Interviewer: What is the target, and where does the binder sit?

Designer: It is a superinfection exclusion protein from Pseudomonadota. A nanobody is modelled against several of its strands and an adjoining loop. Structures and binding changes alike come from computer prediction, with no laboratory measurement.

Interviewer: The target sequence is: MSALQVWWIPQVPMKAFTVPVASIEEAKKILTVLAAYDLFQYENNVKPDYCNAGGLSEYVDDAGEGEPGWVDWYDEEGRDIDDLMREEA

The starting nanobody is: EVQLVESGGGLVQPGGSLTLSCAASGFSLSDDTMAWYRQAPGKKRELVAGIYGGTHKDYMDSVKGRFTISRDNAKNSVYLQMNSLRAEDTAVYYCATEIEGEFYDEDVWGQGTLVTVSS

Co-folded model of the target and the binder:
Amino acid sequence: MSALQVWWIPQVPMKAFTVPVASIEEAKKILTVLAAYDLFQYENNVKPDYCNAGGLSEYVDDAGEGEPGWVDWYDEEGRDIDDLMREEA
Amino acid sequence: EVQLVESGGGLVQPGGSLTLSCAASGFSLSDDTMAWYRQAPGKKRELVAGIYGGTHKDYMDSVKGRFTISRDNAKNSVYLQMNSLRAEDTAVYYCATEIEGEFYDEDVWGQGTLVTVSS
Repeated sequence: MSALQVWWIPQVPMKAFTVPVASIEEAKKILTVLAAYDLFQYENNVKPDYCNAGGLSEYVDDAGEGEPGWVDWYDEEGRDIDDLMREEA
Repeated sequence: EVQLVESGGGLVQPGGSLTLSCAASGFSLSDDTMAWYRQAPGKKRELVAGIYGGTHKDYMDSVKGRFTISRDNAKNSVYLQMNSLRAEDTAVYYCATEIEGEFYDEDVWGQGTLVTVSS
């Protein structure tokens, strides 16, 4: 089973931080909380207007040229985590 | 000295294509976050495309399928391929990254390159 992690950038082009997750459902919850927290901070003048980004990565044995690494996660139909979350909204 | 320098802007007709380049000097791009922003007259600067970590690429909705961001670490450069250009793509385009400073991380921005889409 491939390892999964959420990555999040509160303001592009900051470096992302990552959160390991055990499941797609956990990833959805974490991404939702991170987005909501960014908005809460903005609405309460904790931070200025922002451009965030986030997603889900999986660790694979061959992320290119036979080197292991993190790549974007996609389901069997080619949808990424944003696609799945948009369908459930 | 740490710099990002954009190039490749110009005047193009609707439906045309341009390739923007962003060359870094004074630091190595490696797997850092790189982004293209644009700003049209009288509007706020907006994120156009980003390349994050390994191979993750993100695009604003209005440019998906038309623009492609890419990175060439051997040339220490990031590119924005812009196809099917429209009048609303007219803007100054900036590339940006964050680098690790001695006390805090710092944003590095280029000077911008003008793209004008006009018939």

Numbering runs sequentially along each chain, without an antibody scheme. What holds them together?

Designer: In the binder's CDR2 loop, Tyr52 rests against target Trp7, Ile9, Val12 and Ala53, while His56 touches target Trp7 and hydrogen-bonds to target Asp72. Binder Thr33 (CDR1), Tyr37 (framework) and Glu98 (CDR3) hydrogen-bond to the target loop's backbone. Each trial alters the parent sequence, meaning the best binder so far.

Interviewer: What happens with p.Asp31Asn, p.His56Lys and p.Lys57Arg?

Designer: Predicted affinity decreases, and no reliable pose emerges. Of these positions, only His56 has steady contacts in the parent. Lysine could pair with target Asp72, but lacks a ring to lay against target Trp7.

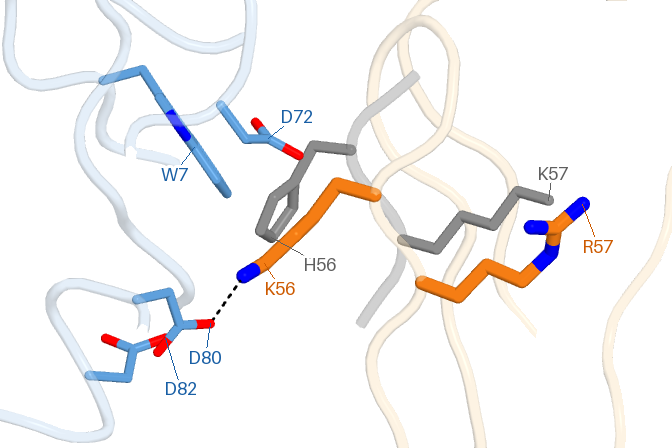
Binder p.His56Lys and p.Lys57Arg near target Trp7 and Asp72, with old side chains gray, new ones orange and target residues blue. The close-ups each come from a single predicted structure, whose polar contacts are dashed; the description keeps to bonds found in a majority of the models.

Interviewer: And p.Asp32Asn, p.Tyr52Gly and p.Asp58Gly?

Designer: The predicted effect is negative, with the binder's placement uncertain. Glycine removes the ring covering the target's hydrophobic patch, a plausible cause, though the replacements are not tested separately.

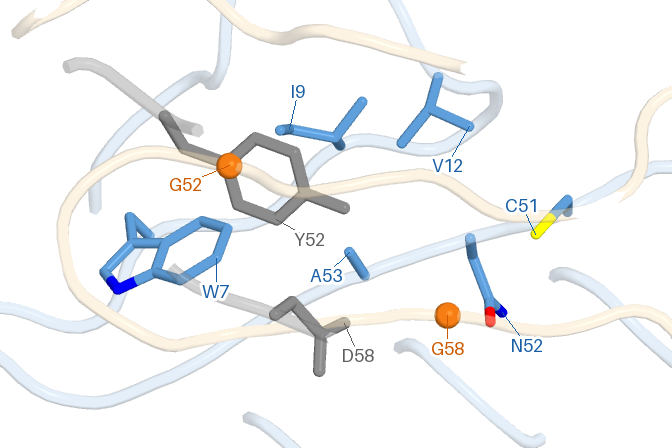
Binder p.Tyr52Gly and p.Asp58Gly near target Trp7, Ile9 and Val12.

Interviewer: What about p.His56Thr with p.Asp58Gly?

Designer: This is expected to be a weaker binder, without a dependable pose. Threonine may be too short to reach target Asp72. Binder Asp58 has no steady contact, but glycine there could loosen CDR2.

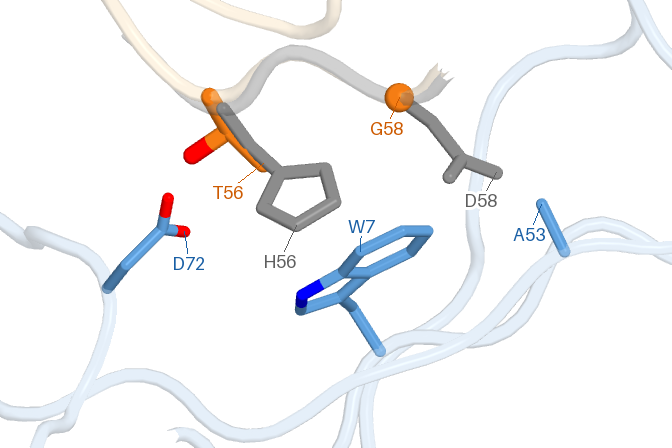
Binder p.His56Thr and p.Asp58Gly, overlaid on the parent's pose, near target Trp7 and Asp72.

Interviewer: How do p.Thr33Leu, p.Tyr52Gly and p.His56Trp fare?

Designer: Predicted affinity falls, and the arrangement is unclear. Each could hurt: leucine lacks the hydroxyl for bonding to the target's Met14 backbone, glycine removes a ring, and tryptophan may crowd target Trp7.

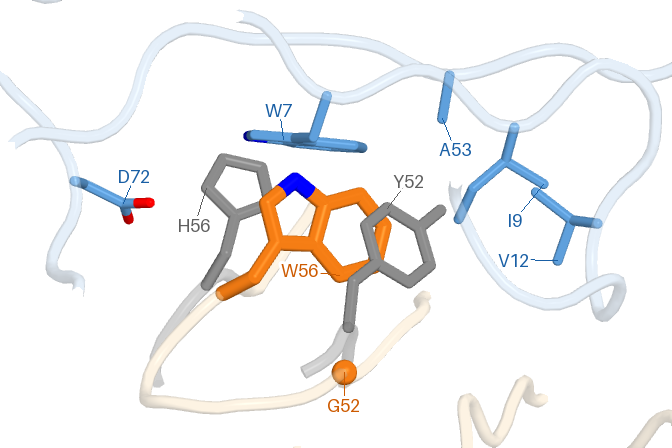
Binder p.Tyr52Gly and p.His56Trp, overlaid on the parent's pose, near target Trp7, Ile9 and Asp72.

Interviewer: And p.Thr33Ser with p.Asp107Ser?

Designer: Predicted affinity is essentially unchanged, so the parent sequence stays. Ser33 still touches target Pro13 but loses the hydrogen bond to target Met14, suggesting that bond is dispensable here. In CDR3, position 107 gives up only a glancing contact with target Pro13.

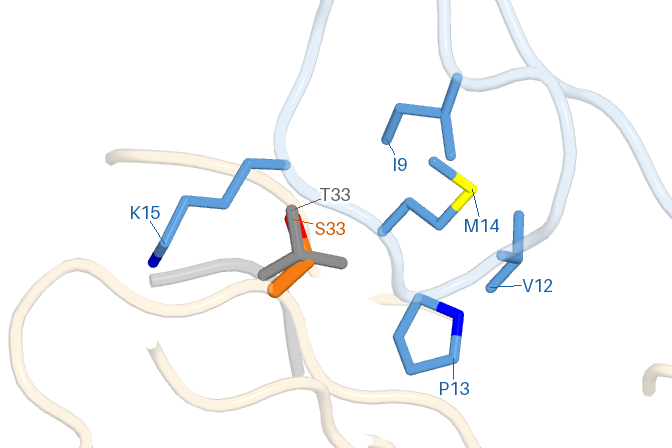
Binder p.Thr33Ser beside target Pro13 and Met14.

Interviewer: What of p.Tyr52Phe, p.Asp58Thr and p.Thr97Lys?

Designer: Predicted affinity decreases, with no trustworthy pose. Phenylalanine keeps the ring but drops the hydroxyl. CDR3's Thr97 grazes target Pro13, where a long, charged lysine may fit poorly.

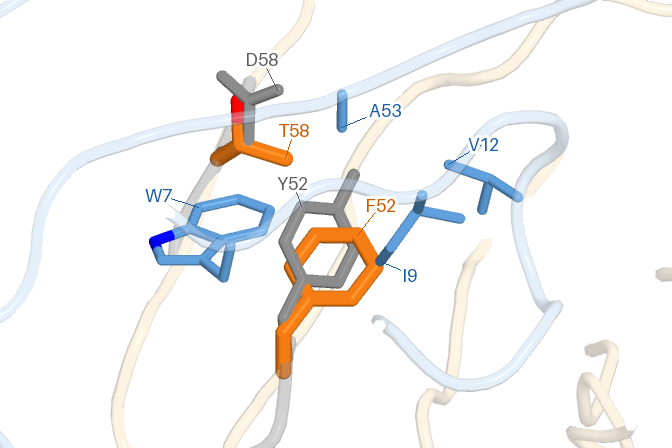
Binder p.Tyr52Phe and p.Asp58Thr, overlaid on the parent's pose, near target Trp7 and Val12.

Interviewer: Suppose the trial is p.Asp32Trp, p.Thr97Arg and p.Asp107Leu.

Designer: A weaker binder is expected, its position unresolved. The original residues only brush target Lys15 and Pro13. Larger ones might crowd that loop, and negative charge near the target lysine disappears.

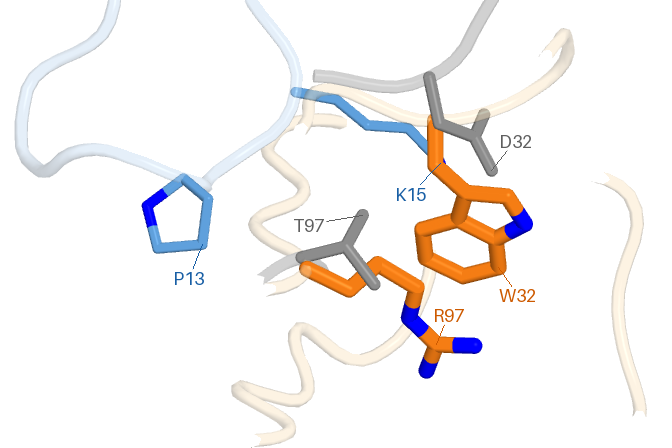
Binder p.Asp32Trp and p.Thr97Arg, overlaid on the parent's pose, near target Pro13 and Lys15.

Interviewer: How about p.Tyr52Val, p.Thr97Asn and p.Asp107Asn?

Designer: The predicted effect is negative, and the new contacts are uncertain. Valine probably cannot span the hydrophobic patch as tyrosine does. The other replacements affect marginal contacts with target Pro13.

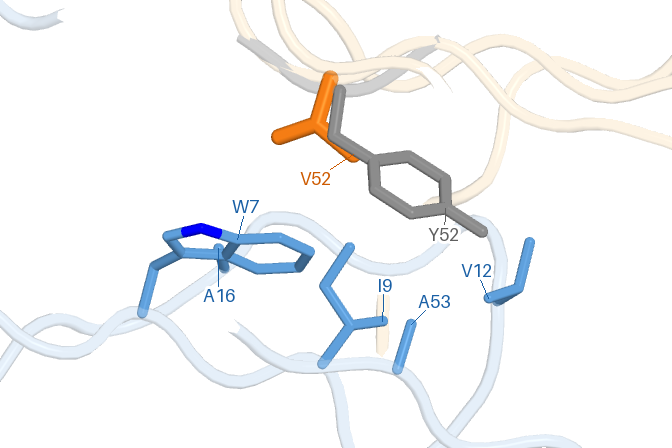
Binder p.Tyr52Val, overlaid on the parent's pose, near target Trp7, Ile9 and Val12.

Interviewer: And p.Thr33Lys with p.Ala96Ser?

Designer: Predicted affinity drops, leaving no clear pose. Compact Thr33 sits against target Pro13, which binder Ala96 also skims. Lysine may be too long for that space.

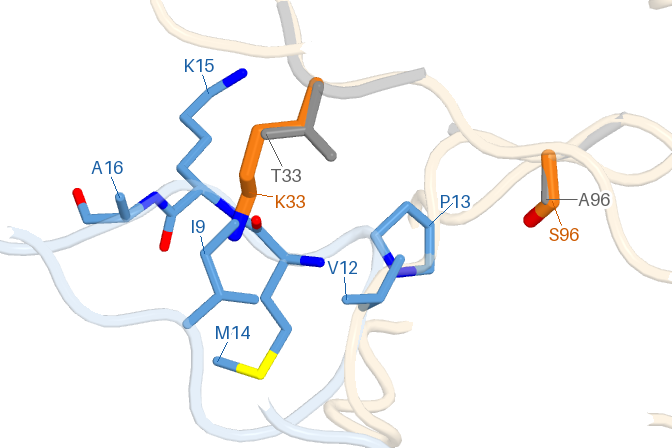
Binder p.Thr33Lys and p.Ala96Ser, overlaid on the parent's pose, near target Pro13 and Met14.

Interviewer: What follows from p.Thr33Tyr, p.Tyr52Met and p.Glu98Leu?

Designer: Expect a weaker binder, with doubtful placement. Leucine cannot reproduce glutamate's hydrogen bond to the target's Lys15 backbone. Added bulk at 33 and the missing ring at 52 may also contribute.

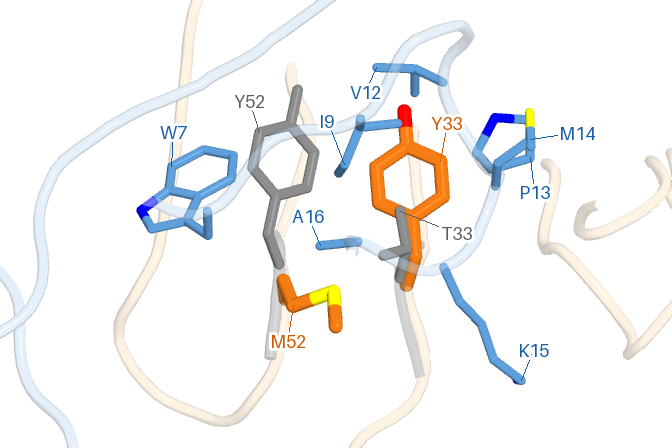
Binder p.Tyr52Met and p.Thr33Tyr, overlaid on the parent's pose, near target Trp7 and Pro13.

Interviewer: And p.Lys57Arg, p.Asp58Pro and p.Thr97Ile?

Designer: Predicted affinity decreases, and the pose is unreliable. The original residues hardly engage the target, so contacts do not explain this. Proline might distort the CDR2 backbone.

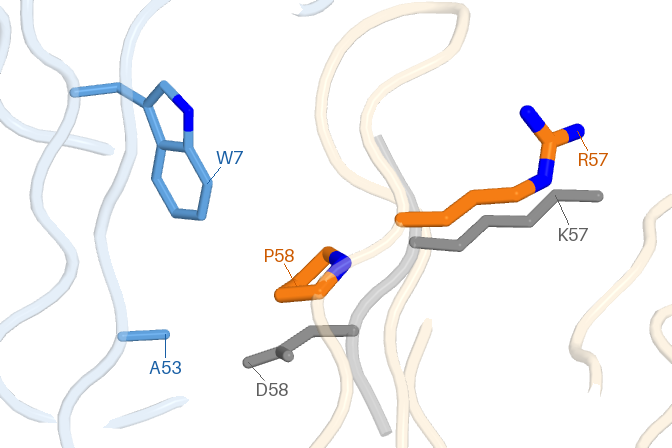
Binder p.Lys57Arg and p.Asp58Pro near target Trp7 and Ala53.

Interviewer: What do p.Asp32Thr, p.Thr33Ile and p.Tyr52Trp do?

Designer: Their predicted effect is negative, with no settled arrangement. Isoleucine removes the hydroxyl facing the target loop, and tryptophan may be too broad for tyrosine's place.

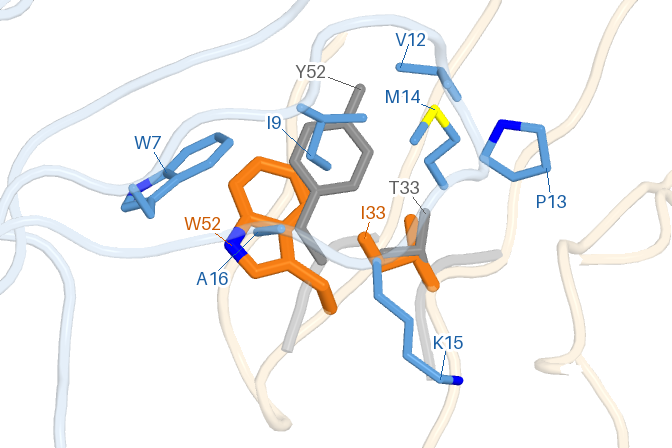
Binder p.Tyr52Trp and p.Thr33Ile, overlaid on the parent's pose, near target Trp7 and Pro13.

Interviewer: How about p.Tyr52Phe, p.Thr97Asn and p.Glu98Arg?

Designer: Predicted affinity declines, and the binder cannot be placed with confidence. Glu98 lies against target Met14 and bonds to the target's Lys15 backbone, so reversing its charge near that lysine is plausibly costly.

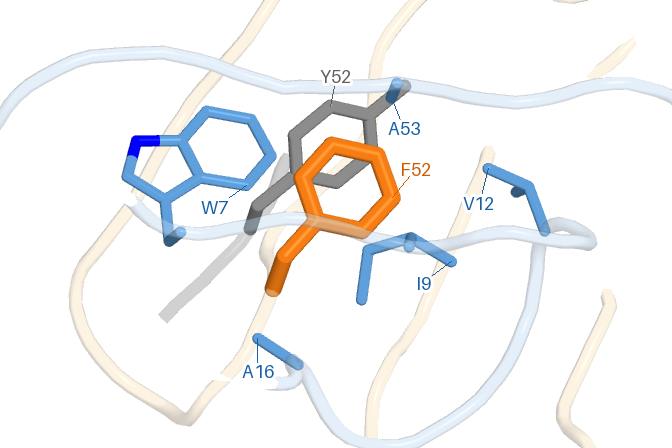
Binder p.Tyr52Phe near target Trp7, Ile9 and Val12.

Interviewer: And p.Gly53His with p.Gly54Ala?

Designer: Predicted affinity increases greatly, and this becomes the parent sequence. Neither CDR2 glycine has a steady contact. His53 now leans on target Trp7 and hydrogen-bonds to target Gln5 and Ser57, while Ala54 meets target Trp70 and Val71. Together they apparently cover unused surface and may stiffen the loop.

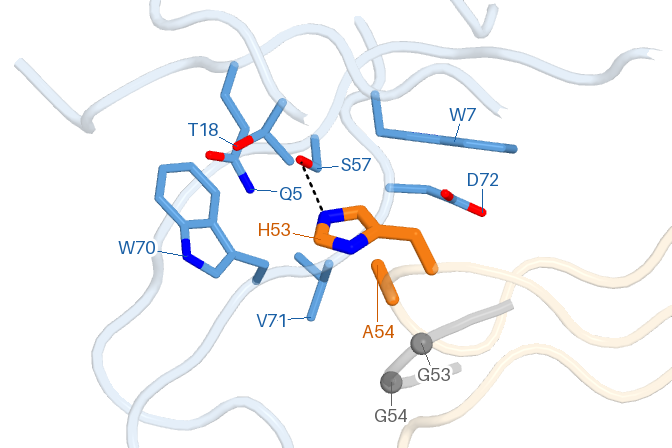
Binder p.Gly53His and p.Gly54Ala near target Gln5, Trp7, Ser57, Trp70 and Val71.

Interviewer: What about p.His53Val, p.Phe103Tyr and p.Asp107Glu?

Designer: This is expected to be a stronger binder, and all three carry forward. Val53 keeps contact with target Trp7 but loses histidine's hydrogen bonds, and Ala54 leaves target Trp70 and Val71. In CDR3, position 103 still has no steady contact, and 107 still just grazes target Pro13. The contacts do not explain the gain.

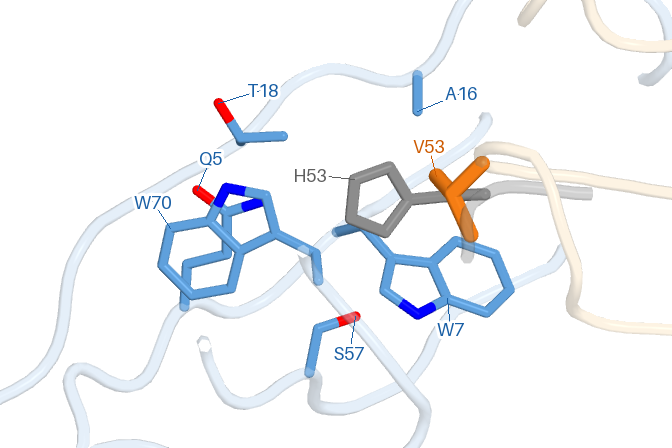
Binder p.His53Val near target Gln5, Trp7 and Ser57.

Interviewer: How do p.Tyr52Trp, p.Val53Leu and p.Ile99Asp fare?

Designer: Predicted affinity decreases sharply, so the parent stays. Trp52 and Leu53 touch the same target residues as their predecessors. Position 99 loses a faint contact with target Lys15, while the binder's Glu98 backbone gains a hydrogen bond to that residue. This hardly accounts for the drop, though extra CDR2 bulk may strain the fit.

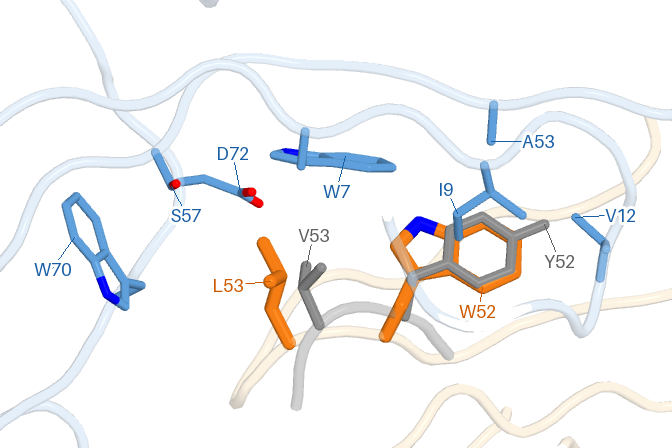
Binder p.Tyr52Trp and p.Val53Leu near target Trp7, Ile9 and Val12.

Interviewer: And p.Ser28Thr, p.Val53His and p.Ile99Val?

Designer: The predicted effect is negative, and none is kept. His53 regains its bonds to target Gln5 and Ser57, and Ala54 touches target Trp70 again. Position 28 in CDR1 has no steady contact either way, and 99 loses only its brush with target Lys15, so the contacts leave the decline unexplained.

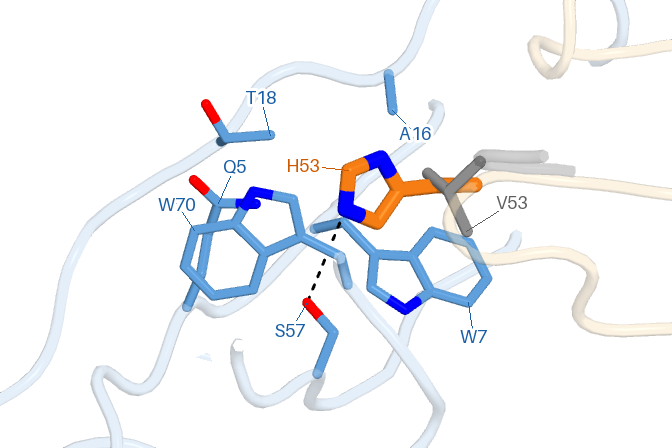
Binder p.Val53His near target Gln5, Trp7 and Ser57.

Interviewer: What about p.Val53His, p.Thr55Asn and p.Ile99Val?

Designer: Predicted affinity increases, giving a new parent sequence. His53 lies against target Trp7 and Trp70 and bonds to target Ser57, and Ala54 recovers target Trp70 and Val71. Positions 55 and 99 lose light contacts with target Trp70 and Lys15, respectively. In the framework, Tyr37 loses its bond to target Gln11 and its packing against target Val12, and Leu47 leaves target Cys51.

The previous trial shares two of these replacements, so the difference lies in adding Asn55, keeping Ser28, or both. Perhaps Asn55 lets CDR2 settle against target Trp70.

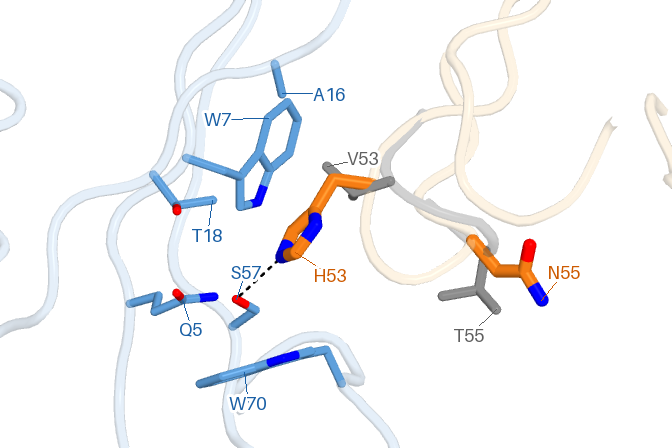
Binder p.Val53His and p.Thr55Asn near target Trp7, Ser57 and Trp70.

Interviewer: Which design is best overall?

Designer: That one, with this sequence: EVQLVESGGGLVQPGGSLTLSCAASGFSLSDDTMAWYRQAPGKKRELVAGIYHANHKDYMDSVKGRFTISRDNAKNSVYLQMNSLRAEDTAVYYCATEVEGEYYDEEVWGQGTLVTVSS

It carries p.Gly53His, p.Gly54Ala, p.Thr55Asn, p.Ile99Val, p.Phe103Tyr and p.Asp107Glu. It is expected to be a far stronger binder than the start, and its interface is confidently predicted.

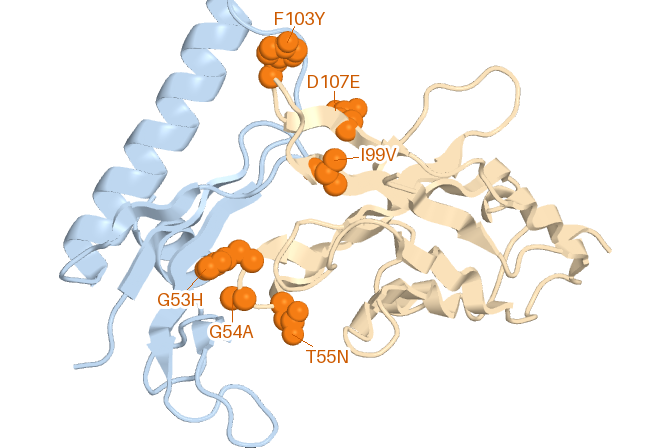
The whole final complex, with the target pale blue, the binder pale orange and side chains differing from the start as orange spheres.

Interviewer: So what does this target want from a binder?

Designer: The predictions favor a CDR2 that covers the surface around target Trp7 and Trp70. That means tyrosine at 52 on the hydrophobic patch, histidine at 56 reaching target Asp72, histidine or valine at 53 depending on the accompanying residues, and a small alanine at 54.

Along the target loop, they favor compact threonine or serine at 33, backbone recognition by Tyr37 and Glu98, and hydrophobic Leu47 against target Val12. In the final model, Asp32 also forms a salt bridge with target Lys15, and Glu107 rests on target Pro13.

They disfavor variants that replace Tyr52, His56, Asp58, Thr97 or Glu98, or enlarge position 33. Those replacements always come in combination, so each position's share of the loss remains an inference.